# Reading an antibody interface with a DUF5062 protein

The target is a DUF5062 domain-containing protein from Gammaproteobacteria, possibly just one domain of it: MKKIKHEAQLLKKALQIGEQYARKRGFATFDEGTSNKVKIECIYRLLVEDKVLVPLAVDKEDGPNMKHKLVLWIHKQLPEGHPLLQD

The starting binder is an antibody Fv: VH: EVQLVESGAEVKKPGASVKVSCKASGYTFTGYFIHWVRQAPGQRLEWMGWINLYDGLTKYSQKFQDRVTITRDTSASTAYMELSSLRSEDTAIYYCARLQRKFSLRYPRGAVVYESYWGQGTLVTVSS VL: QSALTQPASVSGSPGQSITISCTGTSSVNLSYKAVSWFQQHPGKAPKLMLYDVSKRPSGVSSRFSGSKSGNTASLTISGLQAEDEADYYCSSTNLSGEMVFGGGTKLTVL

Co-folded model of the target and the binder:
Amino acid sequence: MKKIKHEAQLLKKALQIGEQYARKRGFATFDEGTSNKVKIECIYRLLVEDKVLVPLAVDKEDGPNMKHKLVLWIHKQLPEGHPLLQD
Amino acid sequence: EVQLVESGAEVKKPGASVKVSCKASGYTFTGYFIHWVRQAPGQRLEWMGWINLYDGLTKYSQKFQDRVTITRDTSASTAYMELSSLRSEDTAIYYCARLQRKFSLRYPRGAVVYESYWGQGTLVTVSS
Amino acid sequence: QSALTQPASVSGSPGQSITISCTGTSSVNLSYKAVSWFQQHPGKAPKLMLYDVSKRPSGVSSRFSGSKSGNTASLTISGLQAEDEADYYCSSTNLSGEMVFGGGTKLTVL
Repeated sequence: MKKIKHEAQLLKKALQIGEQYARKRGFATFDEGTSNKVKIECIYRLLVEDKVLVPLAVDKEDGPNMKHKLVLWIHKQLPEGHPLLQD
Repeated sequence: EVQLVESGAEVKKPGASVKVSCKASGYTFTGYFIHWVRQAPGQRLEWMGWINLYDGLTKYSQKFQDRVTITRDTSASTAYMELSSLRSEDTAIYYCARLQRKFSLRYPRGAVVYESYWGQGTLVTVSS
Repeated sequence: QSALTQPASVSGSPGQSITISCTGTSSVNLSYKAVSWFQQHPGKAPKLMLYDVSKRPSGVSSRFSGSKSGNTASLTISGLQAEDEADYYCSSTNLSGEMVFGGGTKLTVL
């Protein structure tokens, strides 16, 4: 996988938007102290179940690849000229 | 292990108000939805509204929106429903309920769990 | 007028299967909505039996199953038992985001 600029900030945005998505789907917020690793996995699986994301191959379904899927998901949704798309 | 304990039965006169409390235990109080549902004797369930405990937003049934107020006190782990301008038709059992989806945070992570916890119900009788 | 239409009553004998229907009205089109089912015994709070049309919470018997076809959802109880005698309510959300209940169905086990 090629490294994406601003990956940490894109991930933060992806989790924010993913949590909003889950709330609209009737989900409670994550408990206080829930790690980003757990949030990534939960949001990834919800988006795959809802066919928003194409699932990773079984042998590629790990934390780093799920994170990268979420980062790409947000990267493709940002409007042209967004600061997080800039080098 | 989530428990919702409602306040005791109330007898009110027409025109008064009632405020029913719903105290939660067993889980963190914030981050969840609390619904209020009533049932008049021999009648169907009737949704009144909800409060999202994370952001404090409420949604009210169109039928009750002019008379119902749902609030929370996070420090006391308690939600409240207040119904004003009571009529005899408001005689009912008033339930609070924690109804929502939740992610499993244990193996398998990300599986969907639906939470449905109900208070014991509060009888409110409105008579002259 | 309920937003969701259910039969007023259904009956069955022990061991049989029964189905309770829930049909959307003009204010609620179930084709695009999650549907929940609640069981209520006299004097008790409702108990969630199914959510998202067909999913069972932990502790609910596999005798309870759910389906949806178009604007009609169905709760099926197989292997009917005396303890299944109760009122059953379907539930969903309307276009305004309000939770709605059906009128309820009284199940009698003969």

Numbering is sequential along each chain rather than following an antibody scheme. Binder residues carry VH or VL; all others belong to the target.

The site includes a target loop running through G26, F27, A28, F30 and D31, flanked by helices bearing A22 and R25 on one side and V38, E41, C42, R45 and L46 on the other. The starting binder meets it mainly through CDR-H3, with help from CDR-H1 and CDR-H2.

All structures and binding effects here come from prediction, not laboratory measurement. Each step modifies the parent, meaning the best design so far.

## Step 1

How would you rate VH F103->P with VH L105->Q, both in CDR-H3, as a change to binding?

Harmful, the prediction says. In the parent, VH F103 sits against a largely hydrophobic patch of A22, F27, F30, C42 and L46, while VH L105 touches F30. The variant cannot be placed reliably on the target. Proline removes the aromatic ring and constrains the backbone, and glutamine is polar, so either could plausibly loosen this hold.

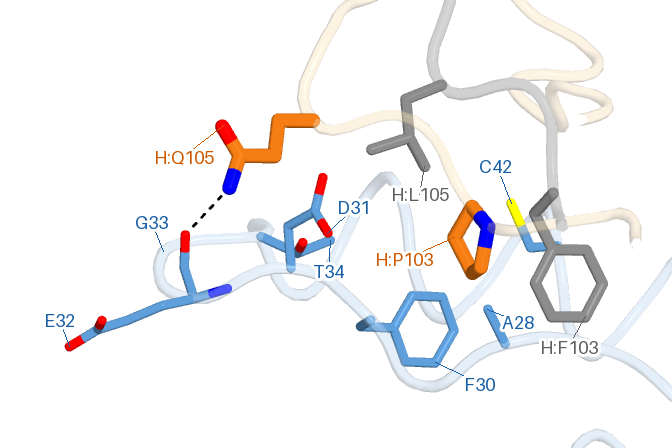
VH F103->P and VH L105->Q near target F30, D31 and C42, with old side chains gray, new ones orange and target residues blue. Only one of the repeated predictions is pictured each time, with dashes for its possible hydrogen bonds; the discussion ignores those that don't recur across predictions.

## Step 2

What do VH L105->E in CDR-H3 and VL G97->L in CDR-L3 do to binding?

They are predicted to strengthen it greatly. VH E105 keeps the F30 contact, reaches V38, and hydrogen-bonds to T34 and the backbone of D31. Those bonds may offset its proximity to the negative D31 side chain. VL L97 rests against R25 and G26, where glycine had no lasting contact. Elsewhere, VH K102 gains A28 and VH Y54 leaves T29. Either replacement could drive the gain, and both enter the new parent.

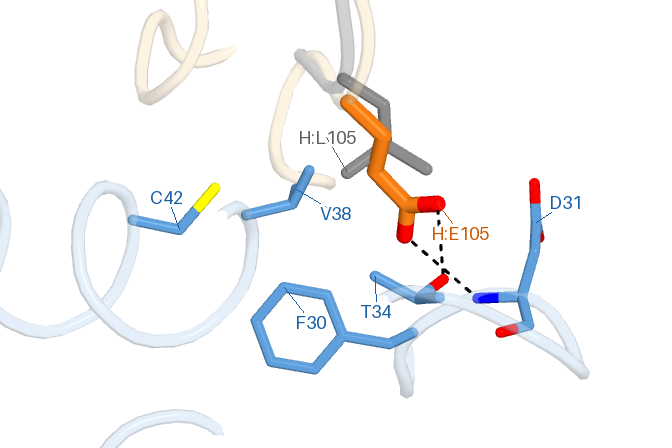
VH L105->E beside target F30, D31, T34 and V38.

## Step 3

What do VH G31->T in CDR-H1 and VL L97->M do to the strength of the complex?

They weaken it sharply in the model. VH G31 forms a backbone-to-backbone hydrogen bond with T29; threonine still touches T29 but loses that bond. VL M97 meets R25 and G26 just as leucine does. The visible change points toward the threonine, although the pair is not separated. The parent stays.

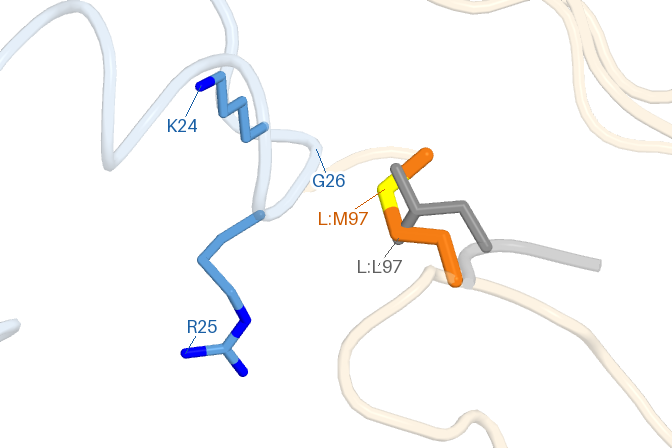
VL L97->M next to target K24, R25 and G26.

## Step 4

How would you rate VH Y32->F in CDR-H1 with VH Y54->R in CDR-H2?

Most likely harmful to predicted binding. VH Y32 lies against A28, a contact that phenylalanine does not maintain. VH Y54 rests on R23 in this parent, and arginine instead puts one positive charge near another. VL L97 also loses R25. Lost packing and repulsion may both contribute, and neither replacement is kept.

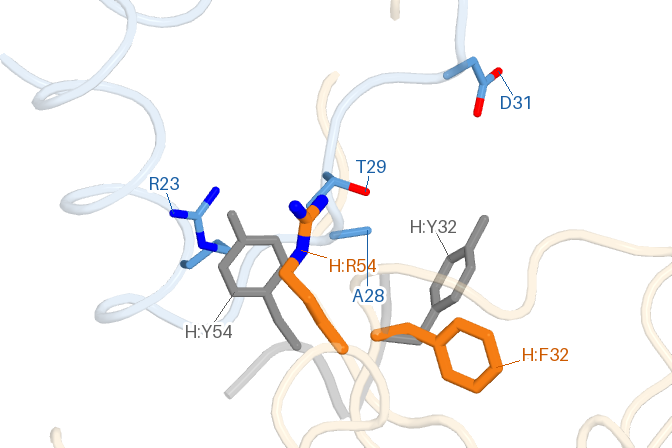
VH Y54->R and VH Y32->F near target R23, A28 and T29.

## Step 5

What do VH G31->F and VH F33->I, both in CDR-H1, do to binding?

They are expected to weaken it considerably. VH F31 preserves the backbone bond to T29 and adds packing there, but VH I33 gives up the aromatic ring's contact with G26. VH Q100 gains F27 and a hydrogen bond to the G26 backbone, while VL L97 loses R25. Keeping the T29 bond is evidently not enough. The shorter isoleucine or the added bulk at VH 31 may unsettle the fit, and the parent stands.

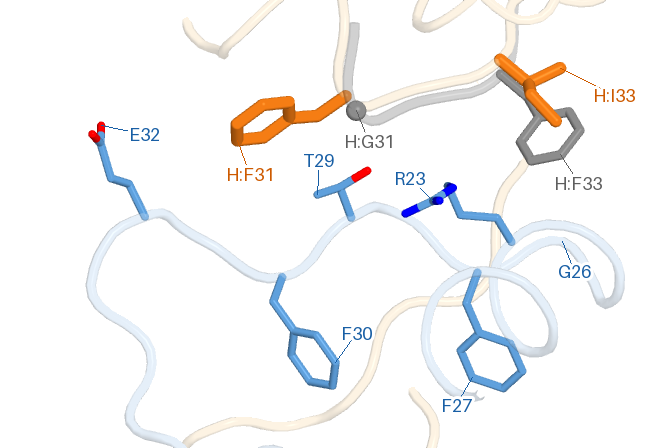
VH G31->F and VH F33->I by target G26, F27 and T29.

## Step 6

What do VH G31->V and the CDR-H3 replacement VH K102->E do to the strength of the complex?

The computed complex is much weaker, with no dependable binding arrangement. In the parent, VH K102 touches A28 and forms a salt bridge with D31, which glutamate would be expected to repel. Valine meanwhile puts a branched side chain where glycine bonds to T29. Either could account for the result, and both are dropped.

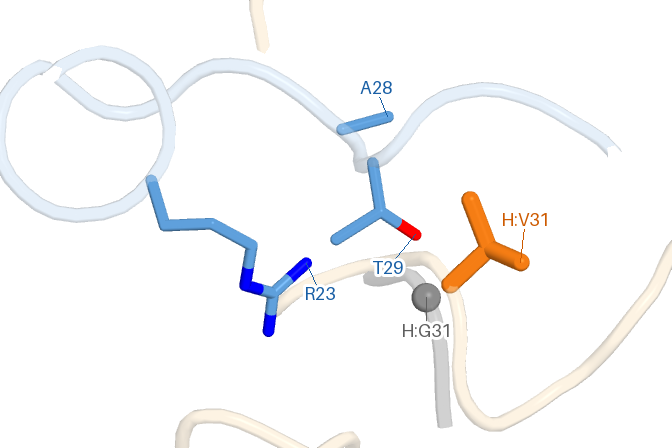
VH G31->V near target R23, A28 and T29.

## Step 7

How would you rate VH G31->S with VH S104->G in CDR-H3?

Very harmful, by prediction, and again no trustworthy placement emerges. VH S104 only grazes C42, so lost packing explains little, though glycine might make the loop too flexible. Threonine, phenylalanine, valine and serine at VH 31 have all accompanied large losses. This suggests that the current arrangement prefers glycine beside T29, but each came with another replacement. The parent is unchanged.

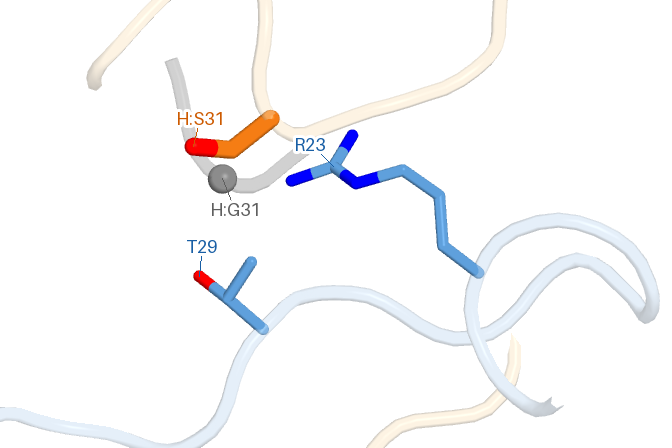
VH G31->S beside target R23 and T29.

## Step 8

What do VH A111->P in CDR-H3 and VL V28->Y in CDR-L1 do to binding?

They strengthen predicted binding, and the antibody shifts on the target. VH P111 leans on F27, where alanine had no stable contact; VL 28 makes no consistent contact before or after. VH F33 gains R25, and VH P108 gains E41 and C42. In exchange, VH G31 loses its T29 bond, VH Y32 leaves A28 and VH Y54 leaves R23.

Proline may brace the loop while offering a nonpolar ring to F27, though an indirect effect of the tyrosine remains possible. Both carry forward.

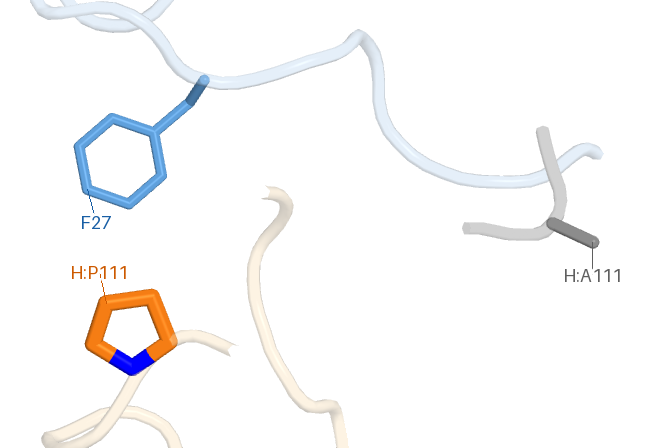
VH A111->P at target F27, with the old binder superimposed on the new pose.

## Step 9

What do VH R101->H and VH S104->K, both in CDR-H3, do to the strength of the complex?

They weaken the modelled complex. VH H101 retains the backbone bond with A28, and VH K104 trades serine's faint C42 contact for a salt bridge with D31. However, VH F103 loses A22, VH P108 loses C42 and VL L95 loses F27. The new charge pair seems not to repay that lost packing, so the parent remains.

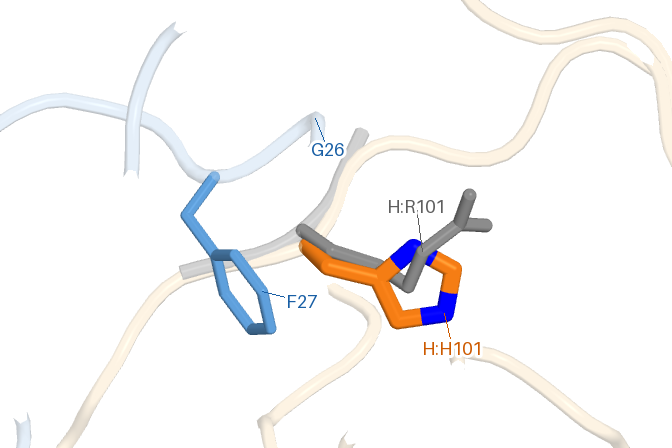
VH R101->H near target G26 and F27.

## Step 10

How would you rate VH E105->F with VH R109->G, both in CDR-H3?

Strongly harmful to computed binding. VH E105 touches V38 in this parent, but phenylalanine finds no lasting partner. VH R109 lies along R45, despite their like charges, and forms a salt bridge with E61. Glycine loses that bridge and merely brushes E41, C42 and R45, while VH P108 loses C42. Removing the long, charged side chain is a plausible cause, though not an isolated one. Neither replacement is retained.

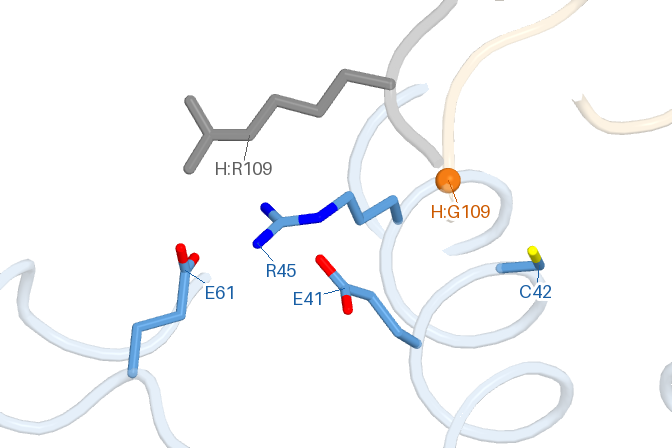
VH R109->G among target E41, C42, R45 and E61.

## Step 11

What do VH P108->S in CDR-H3 and VL L97->E do to binding?

They are predicted to weaken it greatly. VH S108 keeps proline's contacts with E41 and C42 and adds a hydrogen bond to E41. VL E97 forms a salt bridge with R25 but abandons F27, where leucine now sits. Nonpolar contact with F27, or proline's rigidity, may be worth more than these polar additions. The parent holds.

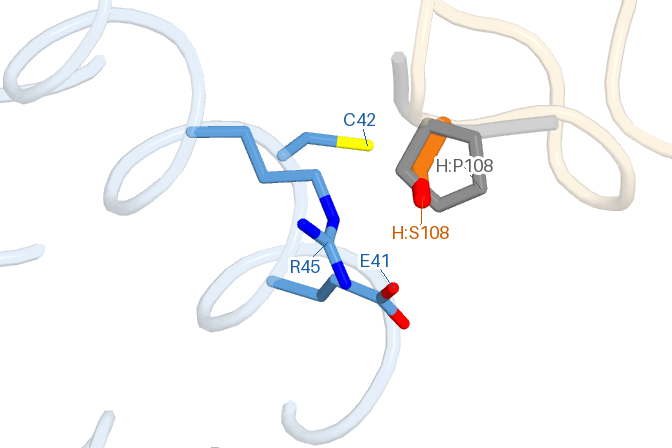
VH P108->S beside target E41, C42 and R45.

## Step 12

What do VH F33->Y and VH F103->Y do to the strength of the complex?

They weaken it severely in the prediction, leaving no credible docked structure. Each replacement adds just a hydroxyl. VH F33 lies against R25 and G26, and VH F103 occupies the hydrophobic patch around F27, F30 and L46. One or both settings may lack room or a hydrogen-bond partner for that group. Both phenylalanines stay.

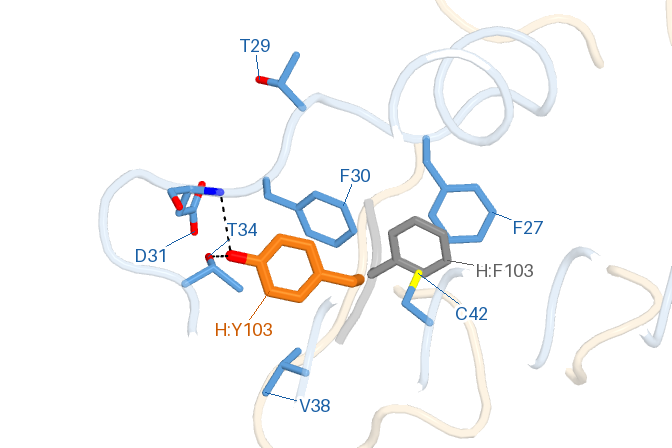
VH F103->Y near target F27, F30, V38 and C42.

## Step 13

How would you rate VH F103->M with VH P108->R?

Very harmful, most likely, as the model finds no convincing fit. Methionine is hydrophobic but lacks the flat ring that spans A22, F27, F30, C42 and L46. Arginine replaces a compact proline against E41 and C42 with a long, flexible chain. Shape may matter at both positions, and the parent is kept.

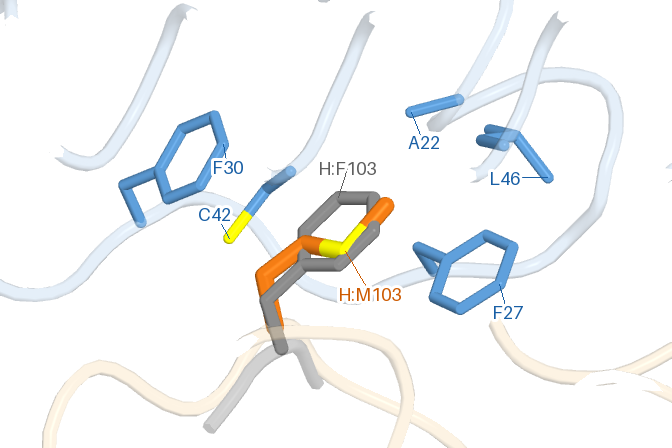
VH F103->M amid target A22, F27, F30, C42 and L46.

## Step 14

What do VH R101->Y and VH G110->S, both in CDR-H3, do to binding?

They are expected to strengthen it. VH Y101 keeps the backbone bond with A28, and VH 110 has no persistent target contact as glycine or serine. The contacts therefore do not explain the gain. Both replacements join the parent.

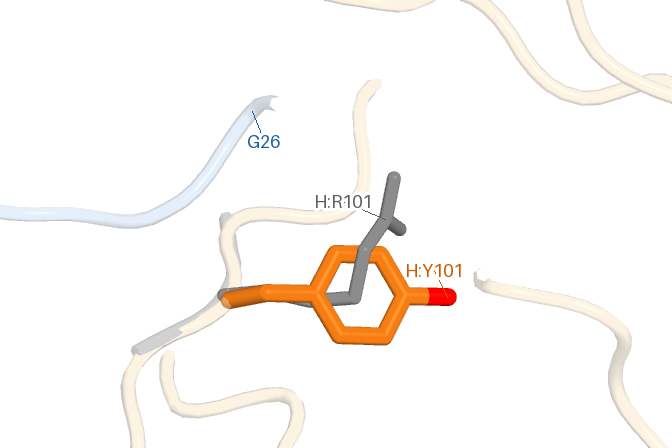
VH R101->Y near target G26.

## Step 15

What do VH Y54->E and the CDR-L3 replacement VL S96->G do to the strength of the complex?

Nothing notable; predicted binding holds steady. VH 54 has no regular target contact with either side chain. VL G96 loses serine's hydrogen bond to E49 and only skims R25 and E49, suggesting that this bond contributes little, unless the other replacement compensates. The parent stays.

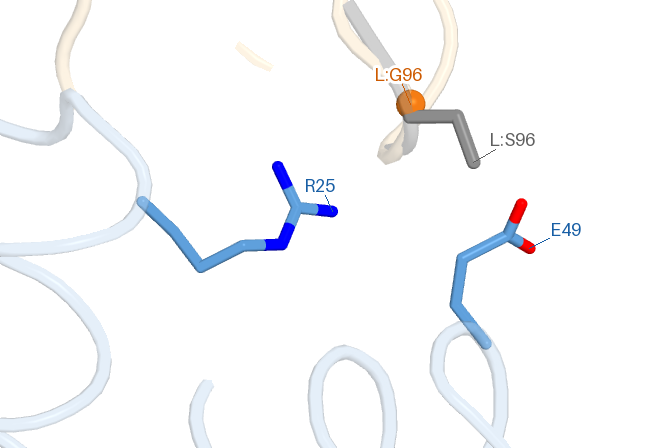
VL S96->G beside target R25 and E49.

## What the target wants

The best design comes from step 14. It carries VH R101->Y, VH L105->E, VH G110->S, VH A111->P, VL V28->Y and VL G97->L, and has a confidently modelled interface and far better predicted binding than the start.

Its sequence is: VH: EVQLVESGAEVKKPGASVKVSCKASGYTFTGYFIHWVRQAPGQRLEWMGWINLYDGLTKYSQKFQDRVTITRDTSASTAYMELSSLRSEDTAIYYCARLQYKFSERYPRSPVVYESYWGQGTLVTVSS VL: QSALTQPASVSGSPGQSITISCTGTSSYNLSYKAVSWFQQHPGKAPKLMLYDVSKRPSGVSSRFSGSKSGNTASLTISGLQAEDEADYYCSSTNLSLEMVFGGGTKLTVL

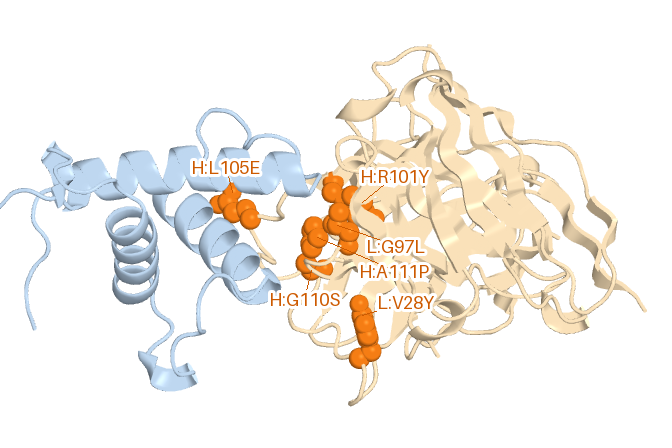
The final complex, with the target pale blue, the binder pale orange and side chains that differ from the start as orange spheres.

Because replacements came in pairs, preferences at single positions are inferences. The predictions favor a nonpolar center: phenylalanine at VH 103 against A22, F27, F30, C42 and L46, with VH P111, VL L95 and VL L97 gathered around F27. They also favor phenylalanine at VH 33 over R25 and G26, and proline at VH 108 beside E41.

Around that center, the favored design places positive side chains at VH 102 and VH 109 to pair with D31 and E61, and glutamate at VH 105 against V38. VH Y101 bonds to A28 through its backbone, and VH N52 bonds to the backbone of K24.

The predictions discourage changing the central phenylalanines, even to tyrosine, removing either positive partner, or trading packing for an extra salt bridge. Glycine remains the cautious choice at VH 31, although it was challenged only before the antibody shifted.